The target is a BrnT family toxin from Actinomycetota.

Target sequence: MYGEVRWTDWSEDHIAGHAVTPREVEDVLFARPRWCAKGRDGTTLVFGTSTAGRLLLVVTVNEGHGVAFIVTAREMSDQEKRTFRRKVGWTG

Starting binder sequence: SQKELAATLRQLMKDAVKNPSLENLQALLDYLKEHFEASGVEAAELIKGFLKIDAMKDGFSPEQKKAFKEIQAILFGKAVEAVDNPSDAIQ

Predicted complex (target, then binder):
Amino acid sequence: MYGEVRWTDWSEDHIAGHAVTPREVEDVLFARPRWCAKGRDGTTLVFGTSTAGRLLLVVTVNEGHGVAFIVTAREMSDQEKRTFRRKVGWTG
Amino acid sequence: SQKELAATLRQLMKDAVKNPSLENLQALLDYLKEHFEASGVEAAELIKGFLKIDAMKDGFSPEQKKAFKEIQAILFGKAVEAVDNPSDAIQ
Repeated sequence: MYGEVRWTDWSEDHIAGHAVTPREVEDVLFARPRWCAKGRDGTTLVFGTSTAGRLLLVVTVNEGHGVAFIVTAREMSDQEKRTFRRKVGWTG
Repeated sequence: SQKELAATLRQLMKDAVKNPSLENLQALLDYLKEHFEASGVEAAELIKGFLKIDAMKDGFSPEQKKAFKEIQAILFGKAVEAVDNPSDAIQ
């Protein structure tokens, strides 16, 4: 669980290339629903939604002490959306 | 051996974190280009070290900045590979 984001110029510039804003990343990291999974190369994947309802994947490095470094962020693929919805509360 | 490659890569990162001289940055960069994949070291581990170097970048010469940016491209490029392949991201 994260409580803070370490932003860098690289992170902000890179996610802008995917049309994702820092606010949308923070929405995903700090709001519900979200699903966390282990990524490749020691990263942590955070799947969640922006306030506007976008389904996003945020790729992080867990620095410890609740601090996330942002490697990248993008919209979920169709397969990722299916998995996310299953994980976060299809309660029917 | 993979263990020897990993040990050397980790030492080069430690050296650059302690003193990000052009020599140390270039040695780290050259080793990453040749041996990063075979070393088995996770990109996240190296990114944590890289972020400590990033905190010192304001004093870098143009040559240090160039090496720093190339190191960044290698480490962050490796980390984003899982994002570009959705099946890898979910595993």

Every structure and outcome described here is a computed prediction, and none rests on a binding measurement.

The first variant combines the binder mutations V41S, L51F and K78E, and its predicted binding is far weaker than that of the starting design. In the starting binder, Leu51 in helix 3 lies against target Arg6, Glu63 and Phe69, while Lys78 in helix 4 meets target Asp41 and loop residue Val41 grazes it. A glutamate at position 78 might repel that aspartate, but the variant cannot be placed reliably on the target, and no single mutation can be blamed. The starting design remains the incumbent, the best so far and the basis for the next variant.

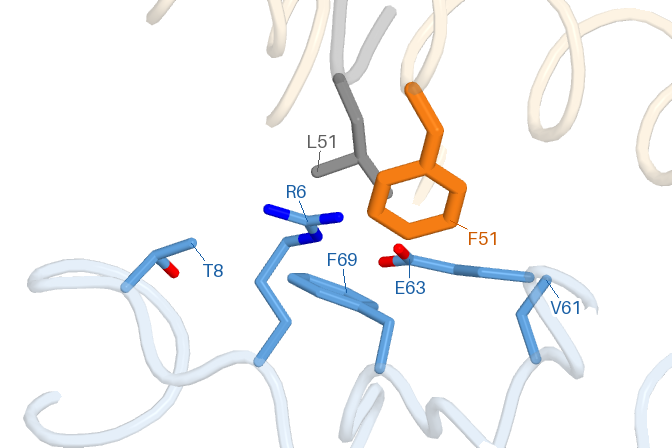
L51F near target Arg6, Thr8, Val61, Glu63 and Phe69, with the old side chain in gray, the new one in orange and target residues in blue. In every panel, a dashed line is a polar contact in that particular model; the discussion ignores those that don't recur across predictions.

Together, E42D, I47M and A89R are expected to reduce affinity. The binder's shorter Asp42 still touches target Asp41 and Gly42, but brings its negative charge close to that of Asp41. In helix 3, Met47 keeps target Phe69 and trades Val61 for Val71, while loop position 89 is peripheral before and after. Charge repulsion is a plausible cause, though it is not tested alone.

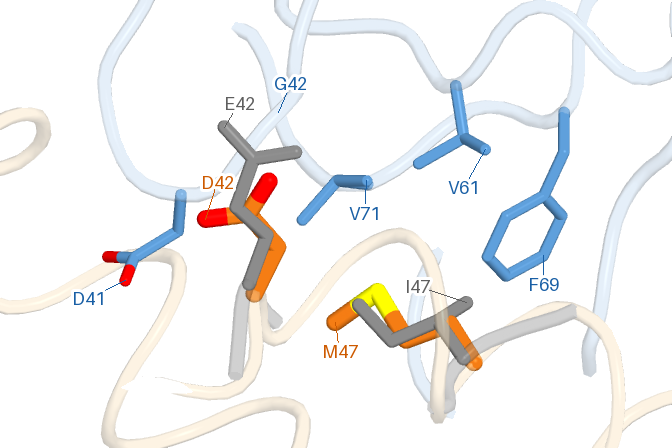
I47M and E42D with target Asp41, Gly42, Val61, Phe69 and Val71.

Q72I, in helix 4, comes out behind the incumbent in the prediction. Both glutamine and isoleucine rest against target Trp10, so the contacts do not explain the loss. A more hydrophobic side chain is not automatically a better neighbor for an aromatic ring.

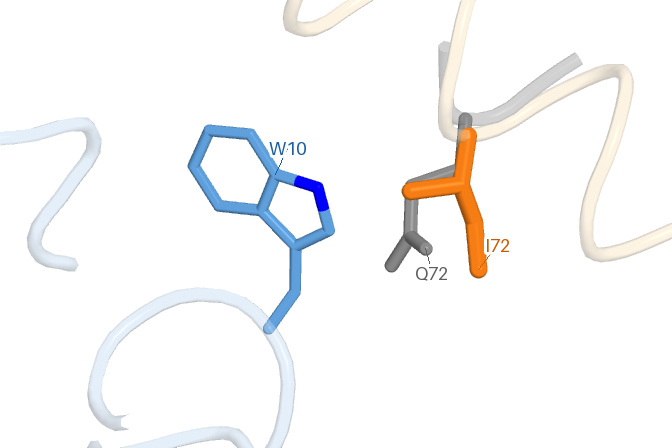
Q72I beside target Trp10.

With L51P, the modelled interface deteriorates. Proline retains target Arg6 and Phe69 but no longer reaches Glu63, and new contacts from binder Phe50 to target Phe69 and from binder Phe76 to target Val71 do not compensate. Proline lacks the amide hydrogen that a helix uses for its internal hydrogen bonds, so it probably strains helix 3.

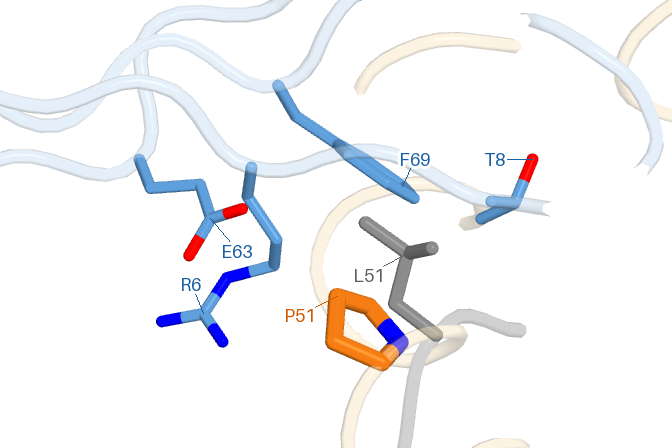
L51P among target Arg6, Thr8, Glu63 and Phe69.

I90G leaves predicted binding about the same, and the incumbent stays. Ile90, in the binder's terminal loop, lies against target Trp35, Glu80 and Thr83, whereas glycine makes no lasting contact. That this packing can be removed so cheaply suggests that the end of the tail contributes little.

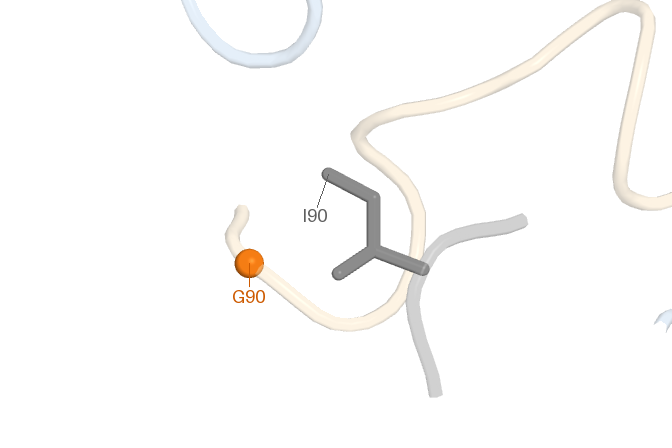
I90G, with the old binder laid onto the new pose and no target residue close enough to draw.

K48R, in helix 3, is expected to enhance affinity, and this variant becomes the incumbent. Like lysine, arginine leans on target Val61 and donates a hydrogen bond to the backbone of target Asn62. The partners are unchanged, so they do not explain the gain. Possibly the flat guanidinium group, with its several donors, meets the backbone carbonyl at a better angle.

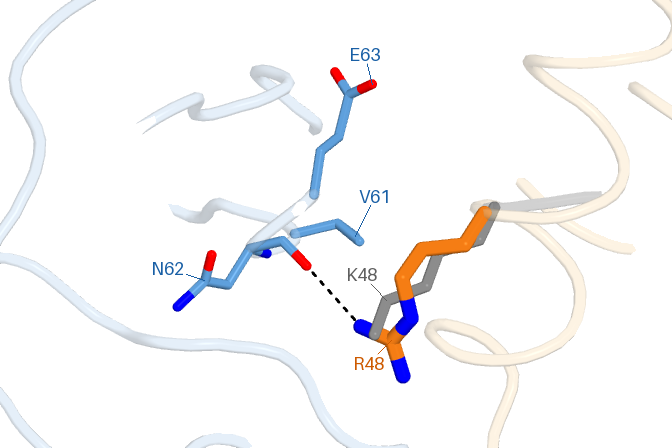
K48R alongside target Val61, Asn62 and Glu63.

Predicted binding is weaker when F76W is added to the Arg48 incumbent. Phe76, in helix 4, sits against the aromatic target residues Trp10 and Phe69. Tryptophan keeps both and extends to target Val71, which loses its contact with binder Ala79. The larger ring may crowd a space that phenylalanine already fills well.

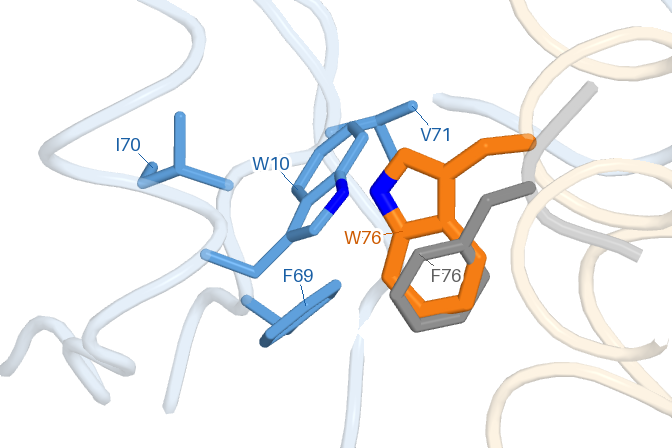
F76W with target Trp10, Phe69, Ile70 and Val71.

A44P, near the start of helix 3, falls far behind in the prediction. Ala44 touches target Gly42 and Val61 and forms a main-chain hydrogen bond with the backbone of target Asp41. Proline adds packing against target Asp41 and Thr43, but cannot donate that bond. Binder Ala43 also loses its hydrogen bonds to Asp41, and binder Glu42 leaves target Gly42. The likely lesson is that the exposed amides at the start of this helix anchor the target loop, and extra packing cannot replace them.

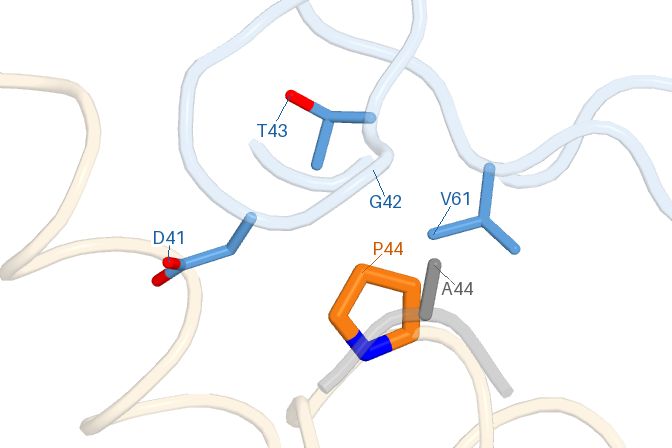
A44P next to target Asp41, Gly42, Thr43 and Val61.

The charge reversal E42K makes no appreciable difference to expected affinity and is not carried forward. In the loop before helix 3, the lysine stays against target Asp41 and gives up the glutamate's contact with target Gly42. No salt bridge appears, a reminder that opposite charges on adjacent residues do not necessarily pair.

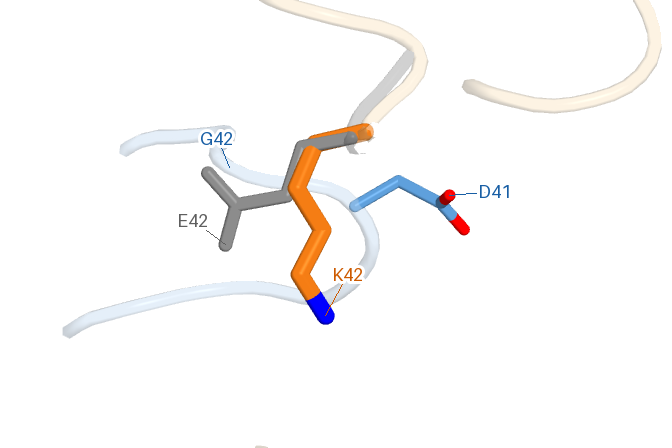
E42K beside target Asp41 and Gly42.

When A43Y, A79Y and V83Q are made together, the modelled interface deteriorates sharply. Binder Tyr43 keeps the backbone-to-backbone bond with target Asp41 and reaches target Val71, but loses alanine's other hydrogen bond to Asp41. In helix 4, Tyr79 has no stable partner where alanine touched Val71. Gln83 exchanges valine's contacts with target Val59 and Arg74 for ones with Asp41 and Val71. The whole binder shifts, its Asp84 bonding to target Thr72 and Arg74 and its Lys78 losing a salt bridge to Asp41. The added bulk probably prevents the original close fit, though each mutation's share is unknown.

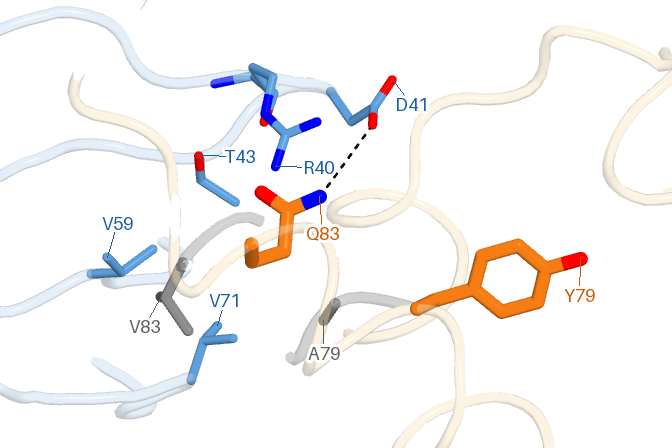
V83Q and A79Y, with the old binder laid onto the new pose, near target Arg40, Asp41, Thr43, Val59 and Val71.

F76S is expected to reduce affinity. The serine still touches target Trp10 and gains a hydrogen bond to it, but no longer reaches target Phe69. Binder Ile47, Phe50 and Leu51 also come into contact with Trp10, without making up the loss. Since tryptophan fares worse too, this hydrophobic patch seems to prefer a side chain about the size of phenylalanine.

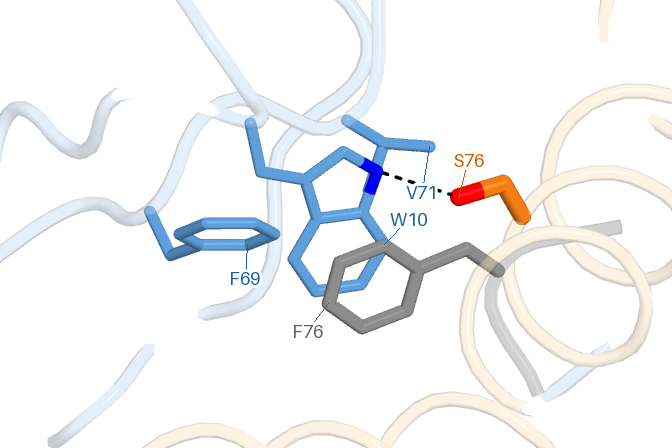
F76S with target Trp10, Phe69 and Val71.

Predicted binding is much weaker with R48G. Glycine offers neither the arginine's packing against target Val61 nor its hydrogen bond to the backbone of target Asn62, and its flexibility may also loosen helix 3. Taken with the lysine comparison, this suggests a site that rewards a long side chain ending in a hydrogen bond donor.

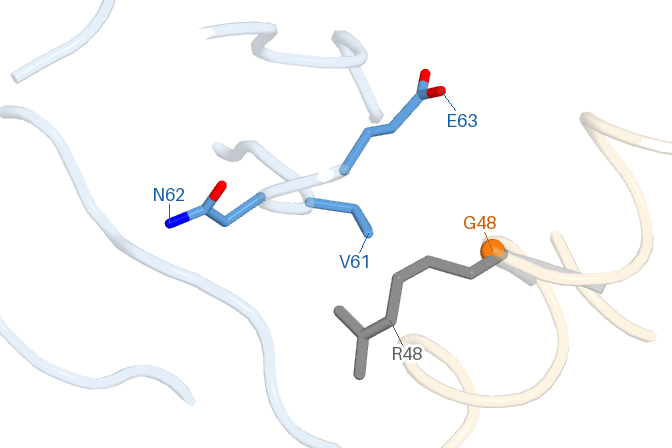
R48G alongside target Val61, Asn62 and Glu63.

A43K comes out far behind the incumbent in the prediction. Like tyrosine at this position, lysine keeps the backbone-to-backbone bond with target Asp41 but loses the additional hydrogen bond from the binder's main chain. Binder Lys78 loses its packing and salt bridge with Asp41, and binder Glu42 leaves target Gly42. Although a positive charge looks attractive near an aspartate, small size appears to matter more here.

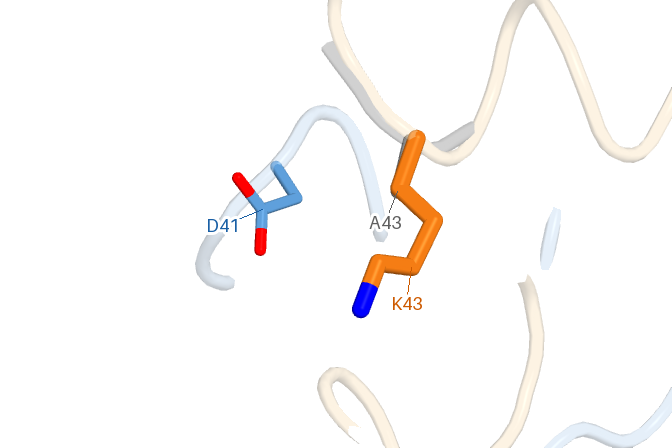
A43K beside target Asp41.

The combination of V41S, E42R and A89R weakens predicted binding. Binder position 41 only brushes target Asp41 with either side chain, Arg42 keeps Asp41 but loses target Gly42, and Arg89 gives up alanine's faint contacts around target Lys38 and Leu45. Target Asp41 also loses a hydrogen bond from binder Ala43 and the salt bridge from binder Lys78. This disturbance may account for the decline, but it cannot be traced to one mutation.

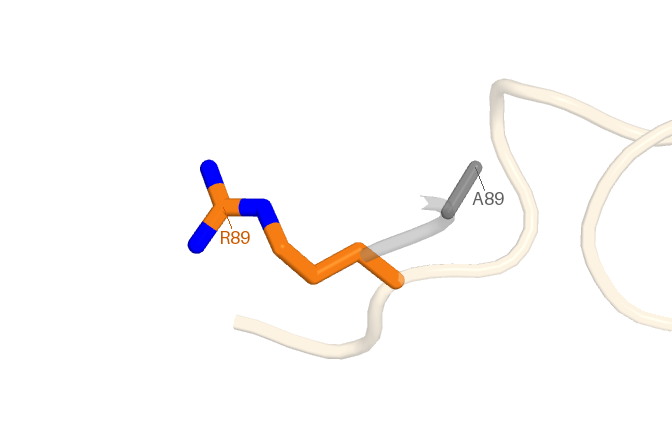
A89R, with the old binder laid onto the new pose and no target residue near enough to show.

With L51M, the modelled interface improves, and the new incumbent carries both Arg48 and Met51. Methionine keeps the leucine's contact with target Phe69 and touches Thr8 in place of Glu63. Its neighbors rearrange: binder Arg48 now meets Phe69 as Ile47 and Phe76 leave it, and binder Phe76 takes over target Val71 from Ala79. A flexible, unbranched hydrophobic chain may fit this strand surface better than leucine, while still suiting a helix in a way proline does not.

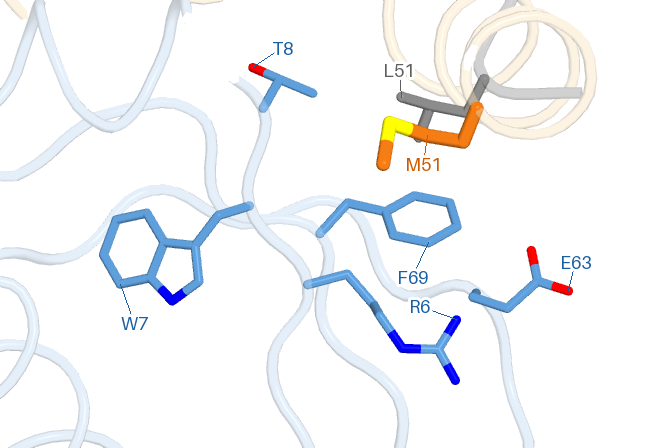
L51M among target Arg6, Trp7, Thr8, Glu63 and Phe69.

A variant with A55E, V80A and V83A comes out ahead in the prediction, and all three mutations pass into the incumbent. In helix 3, where Ala55 had no lasting contact, Glu55 forms a salt bridge with target Arg6. Binder Asp54 pairs with the same arginine, Met51 settles against it, and Ile47 regains target Phe69. In helix 4, Ala80 still touches target Trp10 and Thr72, while Ala83 loses target Val59 but keeps its backbone hydrogen bond to target Arg74. Binder Ala82 and Pro86 leave target Arg40 and Ser77, respectively. The new charge pairing is an appealing explanation, but alanine also favors a helix more than valine does, and the effects are not separated.

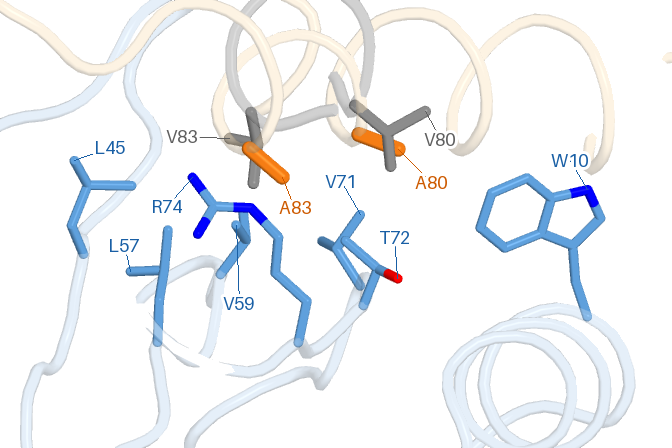
V80A and V83A with target Trp10, Leu45, Leu57, Val59, Val71, Thr72 and Arg74.

Expected affinity is essentially unchanged by S87A, so the incumbent keeps its serine. Ser87, in the binder's tail, forms a hydrogen bond to the backbone of target Lys38, whereas alanine has no consistent partner. The bond may be worth little because water can satisfy the same groups.

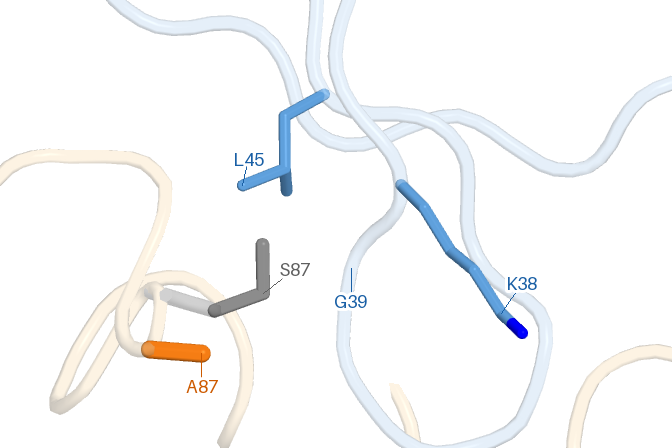
S87A near target Lys38, Gly39 and Leu45.

A89I comes out level with the incumbent in the prediction and is not adopted. Ala89 rests on target Trp35, while the larger isoleucine only skims Trp35, Ala37 and Leu45, and binder Asn85 loses its contact with target Arg40. The extra hydrophobic surface apparently finds no snug place to bury itself.

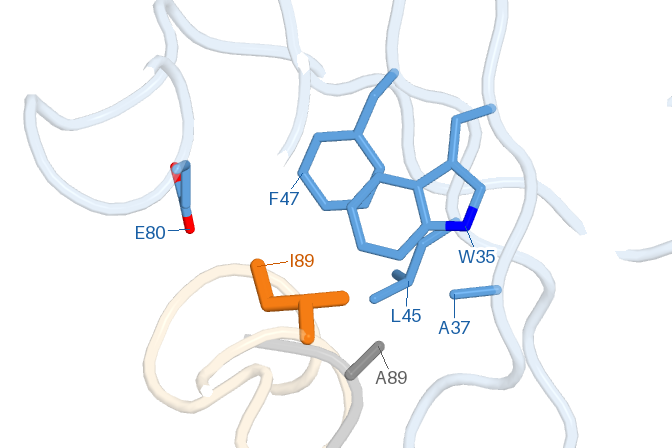
A89I with target Trp35, Ala37, Leu45, Phe47 and Glu80.

The best design overall carries K48R, L51M, A55E, V80A and V83A. Its predicted binding is far stronger than that of the starting design, and its interface is modelled with confidence.

Final binder sequence: SQKELAATLRQLMKDAVKNPSLENLQALLDYLKEHFEASGVEAAELIRGFMKIDEMKDGFSPEQKKAFKEIQAILFGKAAEAADNPSDAIQ

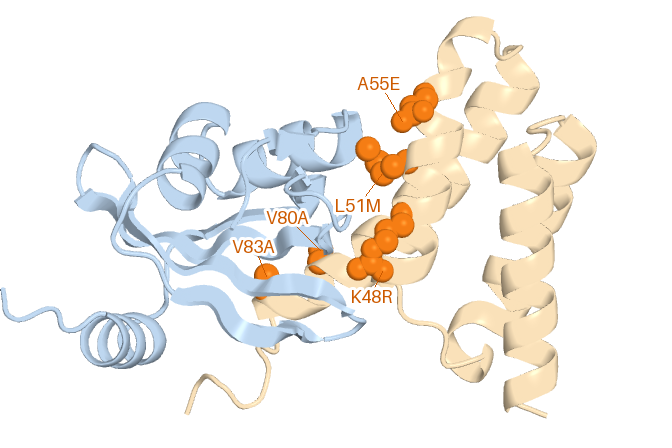
The whole final complex, with the target in pale blue, the binder in pale orange and the side chains that differ from the start as orange spheres.

Against this target, the predictions favor a binder that presents the backbone at the start of helix 3 to target Asp41, with small alanines at binder positions 43 and 44. Further along that helix, they favor arginine at 48 to span target Val61 and reach the Asn62 backbone, and methionine at 51, which joins Ile47 against target Phe69. Acidic side chains at binder positions 54 and 55 complement target Arg6 in the best design, although Glu55 is supported only in combination with alanines at 80 and 83. On helix 4, the preferred residues are phenylalanine at 76 and glutamine at 72, both facing target Trp10.

The predictions disfavor proline at binder positions 44 and 51, bulk at 43, glycine at 48, and either a larger ring or a small polar group at 76. Enlarging positions 43, 79 and 83 together is also costly. The single mutations at loop positions 42, 87, 89 and 90 change little, which suggests that predicted affinity rests mainly on the close fit of the two helices and on undisturbed hydrogen bonding to target Asp41.